# Side-chain swaps in a minibinder for an ArsR-type protein

The target is an HTH arsR-type domain-containing protein from Alphaproteobacteria, possibly just one domain of it.

Target sequence: MNASAAAKVFAELGNETRLAVLLLLIRSGKEGLSIADIQSHLEIPLSTLSFHIQALAGADLIERERHGRMVMCRPNFDVLNEAVTYLKRECCVGVPARRRQAAE

Starting binder, 91 residues: MELSADEKVSLLLGLKAAQGADDEEYARQIDEIVEEAMEEKGLEVDDVEIPENAEEGAERIRGREPALRKLLKEAEERGLEKLAEVIRSVL

Backbone model:
């Protein structure tokens, strides 16, 4: 995962309603939920849900799969983990410099 | 002359995706029309195609000026000024 992809993931997670959609899918596990099921649980308007599904899918946080007319949404745990790992890999590695820099 | 419920929903979802507004009033105004159109025709979520990204949203509205003008007229008639402003901006 590169910096652009990680930035996109964290930007999209910064919305309460969008986070609620993702958390609902996470609770559903690998089975996921259809878009209709998500709307029914959260009781939010379609255009609002559509926008948030678009944002999550655009950051690869969810995957969409068609089953006839129904679209199933599943969380992409690998992407979420990769984004968190992207930040954590910077823990304690120091600030690179060609000449010594003082700590802090 | 009037937009079908399917066209209205498709264009409004495309507009919301393309413009990506954080404005809550604009989002609520789109929701009002979309929900009404869905209910009027008995459309369910699985009956509509949701844009995958802002680029697909923009593609839905590109070259659709006559349809967007009909939406603008409806938004103005309903007093949905935030939505009207956004539609004017893409015309």
């Amino acid at each position: 995962m590169n910096a652009s992809a990680a930035a996109k993931v964290f930007a999209e997670l910064g919305n309460e309603t969008r986070l609620a959609v993702l958390l609902l899918l996470i609770r559903s596990g690998k089975e996921g939920l259809s878009i209709a099921d998500i709307q029914s649980h959260l009781e939010i308007p379609l255009s609002t849900l559509s926008f948030h599904i678009q944002a999550l899918a655009g950051a690869d946080l969810i995957e969409r799969e068609r089953h006839g007319r129904m679209v199933m949404c599943r969380p992409n745990f690998d992407v979420l983990n990769e984004a968190v790992t992207y930040l954590k890999r910077e823990c304690c590695v120091g600030v690179p410099a060609r000449r010594r820099q003082a700590a802090e | 002359m009037e937009l079908s419920a399917d066209e209205k929903v498709s264009l409004l979802l495309g507009l919301k995706a393309a413009q990506g507004a954080d404005d809550e009033e604009y989002a609520r105004q789109i929701d009002e029309i979309v929900e009404e159109a869905m209910e009027e025709k008995g459309l369910e979520v699985d009956d509509v195609e949701i844009p995958e990204n802002a680029e697909e949203g923009a593609e839905r509205i590109r070259g659709r000026e006559p349809a967007l003008r009909k939406l603008l007229k409806e938004a103005e008639e309903r007093g949905l000024e935030k939505l009207a402003e956004v539609i004017r901006s893409v015309l």

The target's site includes a helical stretch from L46 to Q54, preceded by P45. Alongside lie helical I35 and A36 and a strand-and-loop segment from R64 to V71.

All structures and binding effects here come from computer models, with nothing measured. Each mutant is compared with the template, the best design so far. The first template is the starting binder, which cannot be placed reliably on the target.

## A27M

If you try A27M in the binder's second helix, what outcome would you anticipate?

Result: Essentially no predicted change. Neither alanine nor the longer methionine gives a dependable pose, so there are no contacts to compare. The template stays.

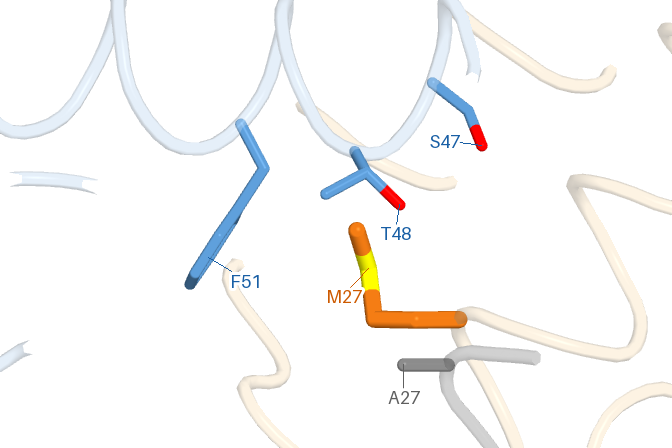
A27M near target S47, T48 and F51, with the old side chain gray, the new one orange and target residues blue. Only one of the repeated predictions is pictured each time, with dashes for its possible hydrogen bonds; some don't hold up in repeat predictions, and the text doesn't count them.

## D46Q

Any binding benefit from D46Q, in a binder loop?

Result: No predicted benefit, no harm. Glutamine removes a negative charge, but the binder's placement remains uncertain, and the swap is dropped.

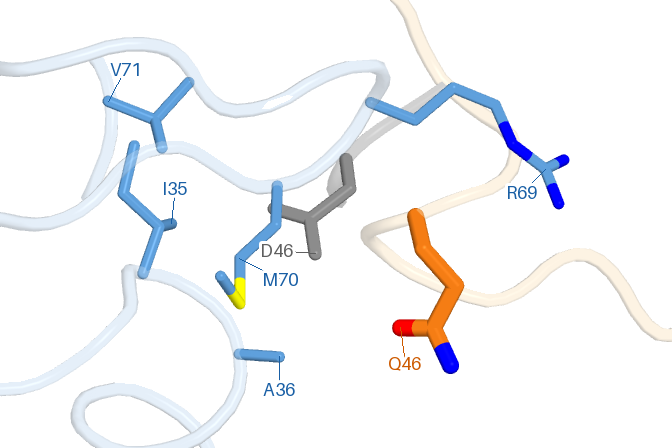
D46Q with target I35, A36, R69, M70 and V71.

## A17H

Is A17H, in the first helix, likely to harm binding?

Result: No, it is predicted to help. The binder now has a credible pose, with H17 resting against target S50 and Q54 and hydrogen bonding to both. A ring with polar atoms seems well suited to these polar neighbours. A17H joins the template.

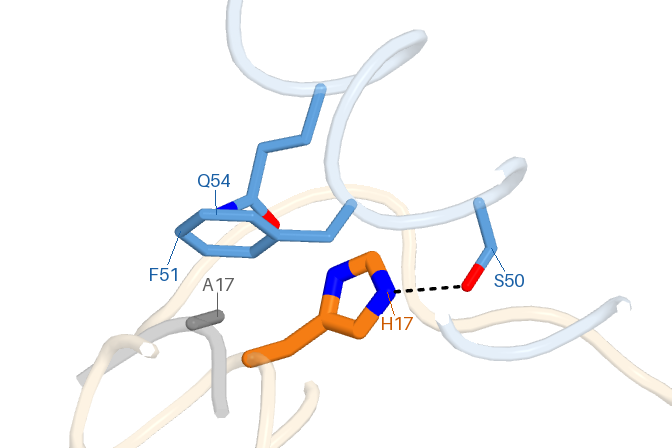
A17H with target S50, F51 and Q54.

## D31L

D31L, in the second helix: good idea or bad idea?

Result: Bad idea; predicted binding drops sharply. Binder D31 sits against target P45 and hydrogen bonds to S47 and T48. With leucine, the pose becomes uncertain, perhaps because it puts greasy bulk beside hydroxyls it cannot bond to.

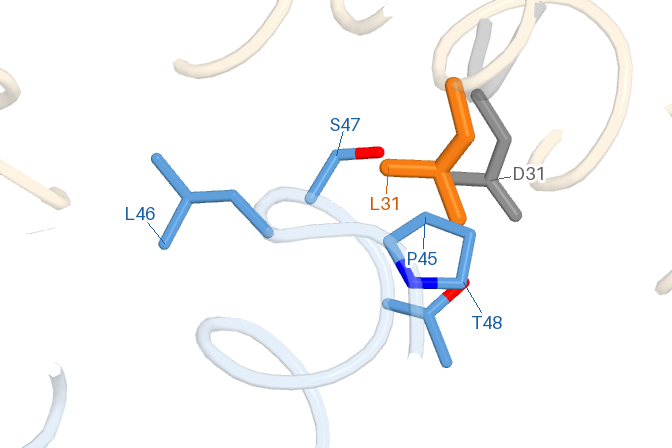
D31L laid onto the template's pose, beside target P45, L46, S47 and T48.

## D46W

What would you anticipate from D46W in the loop?

Result: A predicted decline. Binder D46 only grazes target A36, R69 and M70, yet tryptophan leaves no reliable pose. The big ring may be hard to accommodate, though such faint contacts explain little.

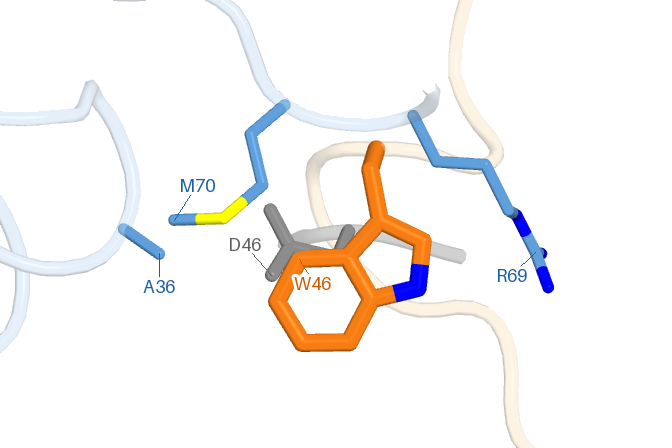
D46W with target A36, R69 and M70.

## D46V and A54L

Any benefit from pairing D46V with A54L, in the third helix?

Result: None. The pair is a predicted liability. Binder D46 lies at the fringe of the interface, and A54 just brushes target Q54. With both made more hydrophobic, the placement becomes doubtful, and either swap could be responsible.

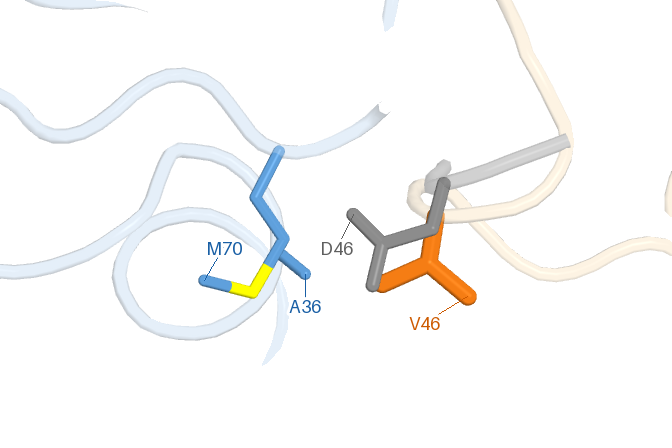
D46V with target A36 and M70.

## K16I and R60Y

Are K16I in the first helix and R60Y in the third likely to be harmful?

Result: No, a large gain is predicted. Binder K16 lies against target S47 and F51 and hydrogen bonds to the S47 backbone. Isoleucine gives up that bond but keeps the packing, and an uncharged side chain may sit more comfortably beside the aromatic ring.

Binder position 60 makes no lasting target contact as arginine or tyrosine, although an indirect contribution remains possible. Both swaps enter the template and share the credit.

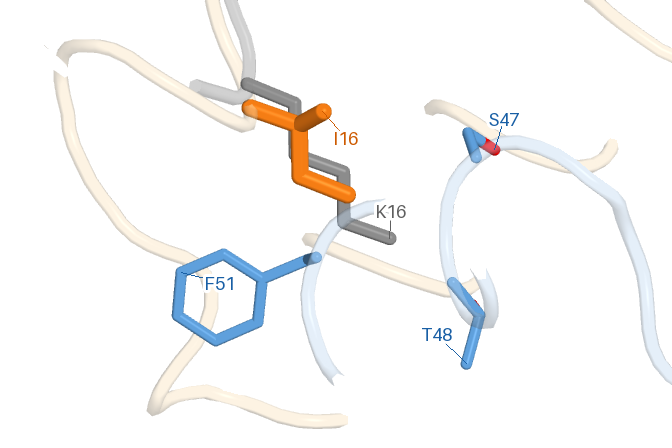
K16I with target S47, T48 and F51.

## V34I and E52S

V34I in the second helix, plus E52S in the loop: good idea or bad?

Result: Bad idea; modelled binding falls steeply. Binder position 34 skims target S47 either way. Serine at 52 keeps the backbone hydrogen bond to target R64 and adds contact with V71.

The trouble may lie elsewhere: binder H17 loses its bond to target S50, while binder V45 and V48 lose their packing against target I35 and L46, respectively. New contacts around target L46 and S47 apparently do not compensate.

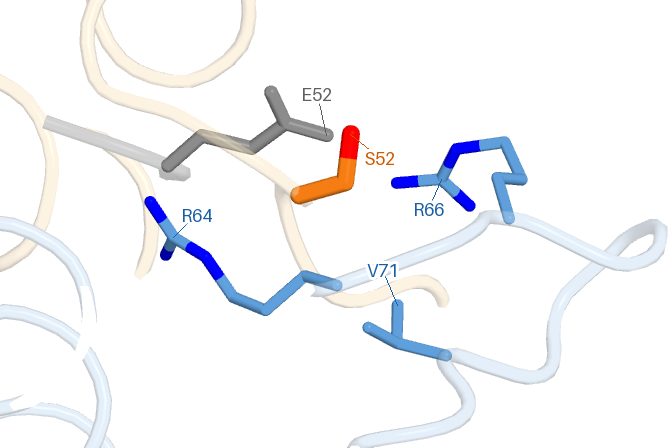
E52S with target R64, R66 and V71.

## A21Y and D31E

What would you expect from the loop swap A21Y together with D31E?

Result: A large predicted decline. Binder position 21 meets target F51 before and after. Glutamate at 31 still touches target P45 but loses the hydrogen bonds to S47 and T48, suggesting that it is too long despite having the same charge. Tyrosine may share the blame, and a new salt bridge from binder E56 to target R66 does not rescue the pair.

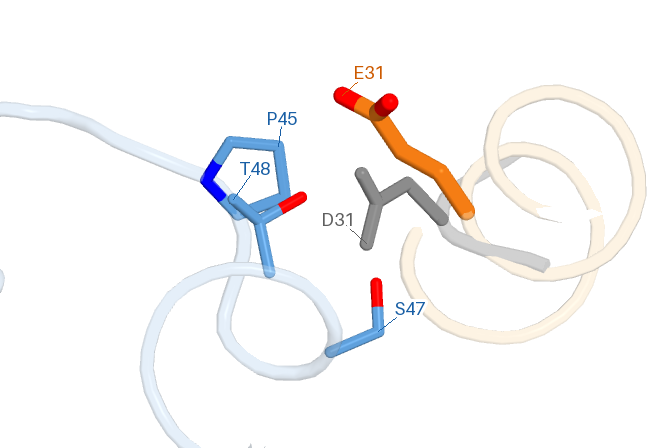
D31E with target P45, S47 and T48.

## D46S and A54N

Any binding benefit from D46S with A54N?

Result: None. They are a serious predicted liability. In this template, binder D46 leans on target M70, whereas serine merely brushes A36 and R69. Binder N54 gains a hydrogen bond to target Q54 while binder H17 loses its bonds to that residue, so the two may be competing for a partner.

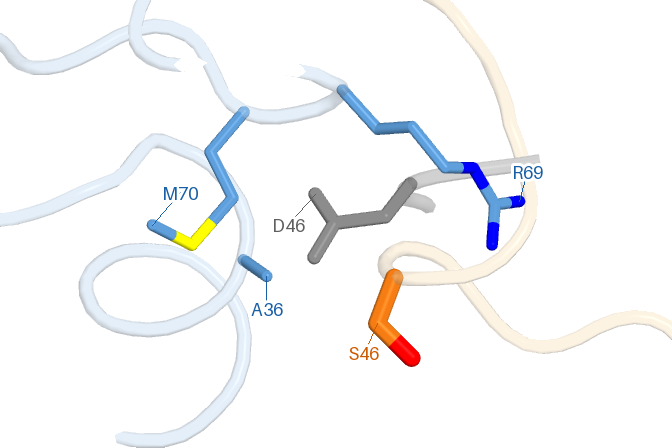
D46S with target A36, R69 and M70.

## P51L

Is the loop swap P51L likely to hurt binding?

Result: Yes, it is predicted to hurt badly. Binder P51 hardly reaches target Q54 and R64, yet leucine leaves the pose unresolved. Proline restricts the backbone, so its job may be to hold the loop in shape.

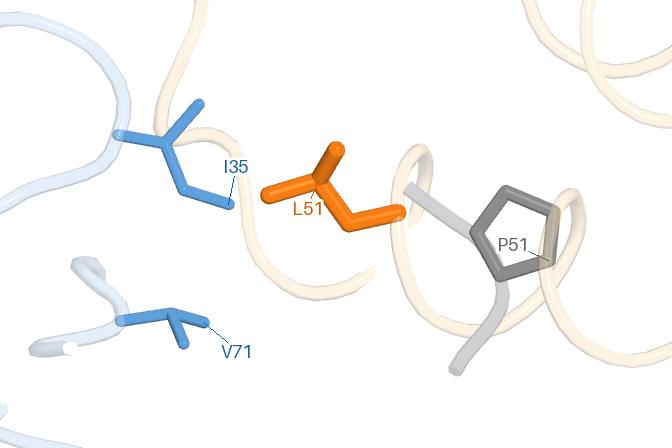
P51L with target I35 and V71.

## H17Y and D31G

H17Y with D31G: good idea or bad idea?

Result: Neither, really. Predicted binding holds steady. Tyrosine retains most of histidine's contacts, apart from the side-chain bond to target Q54. Glycine gives up aspartate's contacts with target P45 and T48 but bonds to S47 through its backbone.

The pose shifts too, with binder I16 moving from target F51 to S50 and binder E24 meeting F51. This rearrangement may explain why losing aspartate is tolerated here. The template is unchanged.

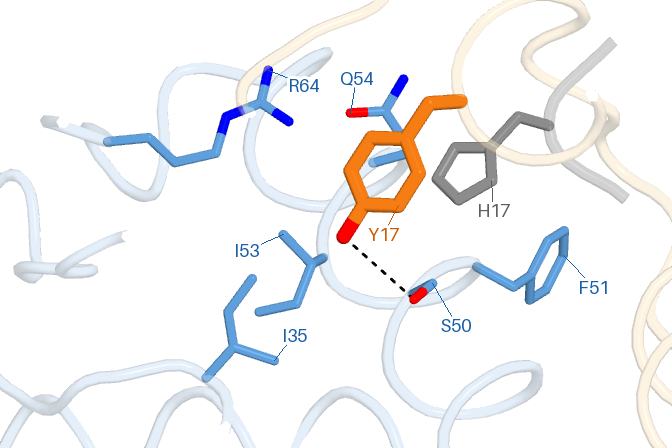
H17Y with nearby target residues, including S50, F51 and Q54.

## H17D and E52D

If you try H17D and E52D together, what happens to binding?

Result: A steep predicted decline. No trustworthy pose remains to show the bonds from binder H17 to target S50 and Q54, or from the binder's E52 backbone to target R64. Short, charged aspartate is plausibly a poor substitute for the ring at 17, but neither swap is tested alone.

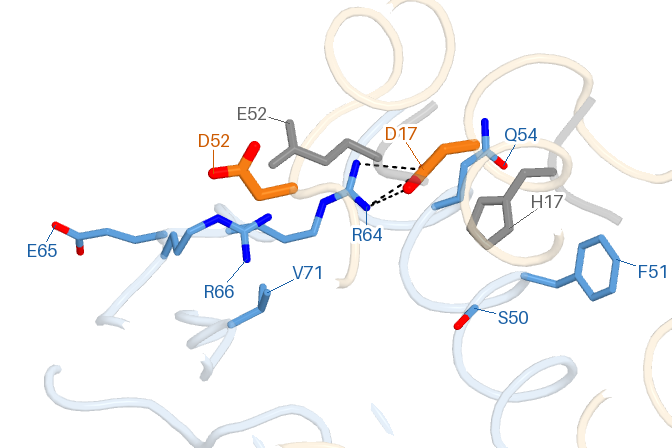
H17D and E52D with target S50, F51, Q54, R64, E65, R66 and V71.

## I16A

Any benefit from I16A?

Result: No benefit and no harm, by prediction. Alanine only skims target S47 and F51, where isoleucine fits closely, but contacts appear elsewhere, including binder L13 with target L46 and binder D22 with target F51. Bulk at 16 therefore seems dispensable. The template keeps isoleucine.

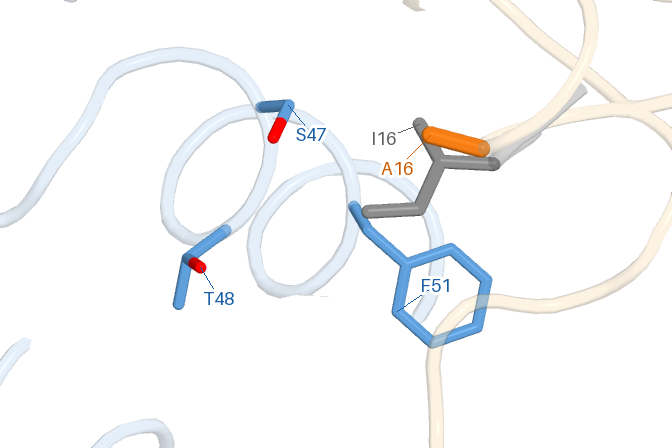
I16A with target S47, T48 and F51.

## I30A and D31E

Are I30A and D31E, neighbours in the second helix, likely to be harmful?

Result: Yes, the predicted harm is large. Binder position 30 loses its faint touch on target S47. Glutamate at 31 keeps contact with target P45 and a bond to T48, but loses the bonds to S47 and the T48 backbone. Both mutants carrying D31E fare poorly, which casts suspicion on it without isolating it.

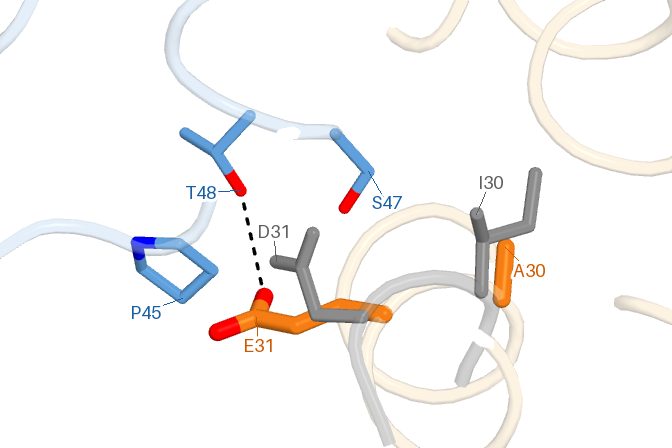
D31E and I30A with target P45, S47 and T48.

## E52W and R64E

E52W and R64E, both at binder loop positions: good idea or bad?

Result: Good idea; predicted affinity rises. Tryptophan keeps the backbone bond to target R64 and spreads against target R64, E65, R66 and V71. Its broad ring probably suits valine and the carbon-rich stems of those charged side chains.

Binder E56 also gains a salt bridge to target R66, while binder N53 loses a backbone bond to target Q54. The binder's own position 64 has no persistent target contact before or after, though its charge reversal could still matter. Both swaps are carried forward.

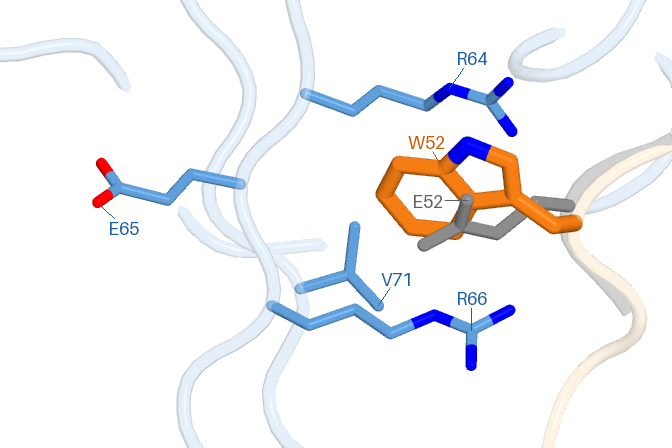
E52W with target R64, E65, R66 and V71.

## A27M on the current template

What would you anticipate from A27M now?

Result: A predicted improvement. Alanine scarcely reaches target T48, whereas methionine extends to F51 and H52, whose rings likely suit its flexible, nonpolar chain. The gain comes even though binder A21 loses contact with target F51 and binder D22 approaches the like-charged target E12.

The same swap is neutral in the starting binder, suggesting that it needs an established interface to help. A27M joins the template.

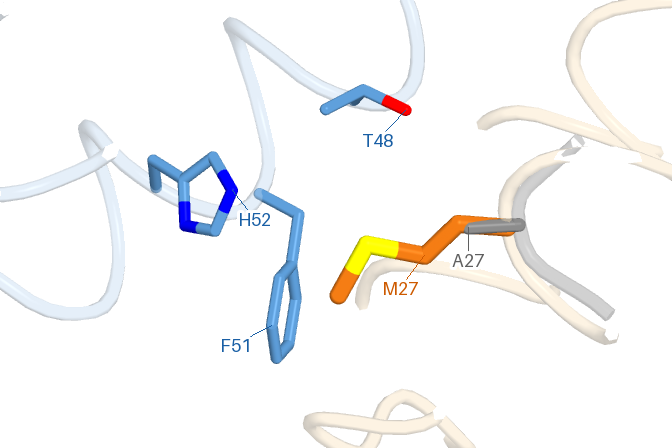
A27M with target T48, F51 and H52.

## H17A and V34A

Any binding benefit from H17A with V34A?

Result: None. This is a major predicted liability. Alanine at 17 keeps the backbone bond to target Q54 but loses the ring's packing and bonds to S50 and Q54. Binder M27 also slips off target H52, and binder A54 loses its backbone bond to target Q54. Position 34 still grazes target S47, making the missing histidine the likelier cause.

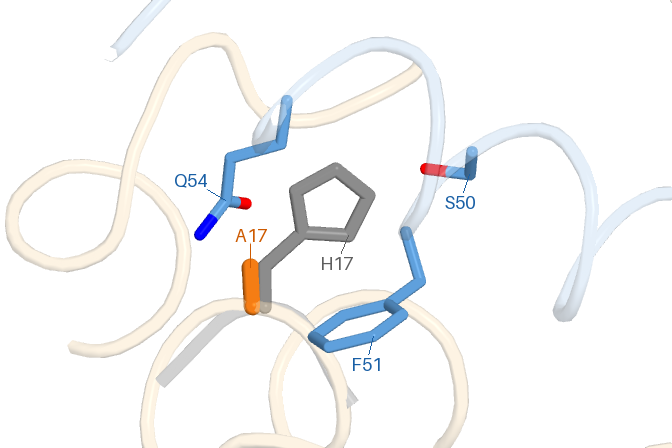
H17A with target S50, F51 and Q54.

## V48I

Is V48I, in the binder's loop, likely to harm binding?

Result: No, it is predicted to be neutral. Valine and isoleucine both nestle against target L46, and the extra carbon appears to add little. The template keeps valine.

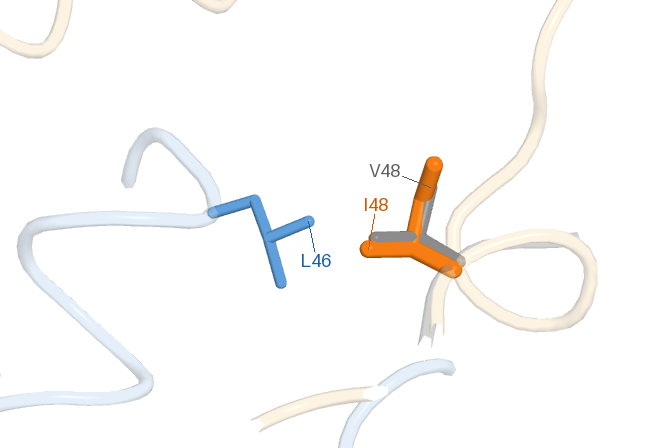
V48I with target L46.

## What this target wants

The best design carries K16I, A17H, A27M, E52W, R60Y and R64E. It has a confidently modelled interface and is predicted to bind far better than the start.

Final sequence: MELSADEKVSLLLGLIHAQGADDEEYMRQIDEIVEEAMEEKGLEVDDVEIPWNAEEGAEYIRGEEPALRKLLKEAEERGLEKLAEVIRSVL

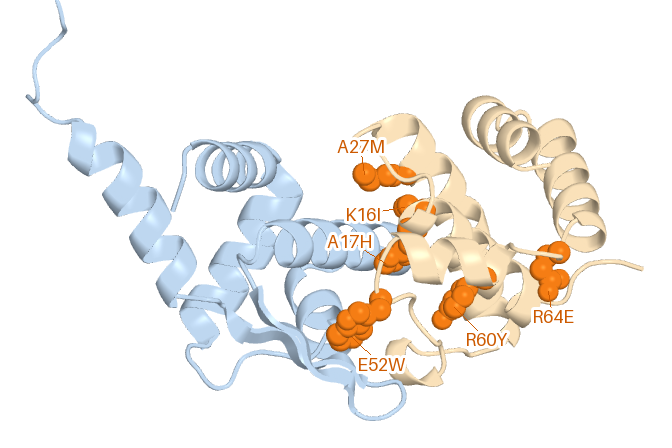
The whole final complex, with the target pale blue, the binder pale orange and side chains that differ from the start as orange spheres.

The predictions favor well-fitted polar contacts along the target's helix. Binder position 17 does best with a hydrogen-bonding ring facing target S50 and Q54, and position 31 with a short aspartate beside target S47 and T48. Histidine is the ring retained, although tyrosine paired with glycine at 31 does about as well in a shifted pose.

Around these, the models favor nonpolar packing: methionine at binder 27 against target F51 and H52, valine or isoleucine at binder 48 against target L46, and tryptophan at binder 52 across the target's strands, tested only alongside R64E. Binder 16 accepts either isoleucine or alanine, both uncharged.

The predictions argue against alanine or aspartate at binder 17, leucine or glutamate at 31, and leucine in place of the loop's P51, though some of that evidence comes from paired swaps. No mutant that changes binder V34 or D46 improves on its template, so a light contact is no guarantee of room to improve.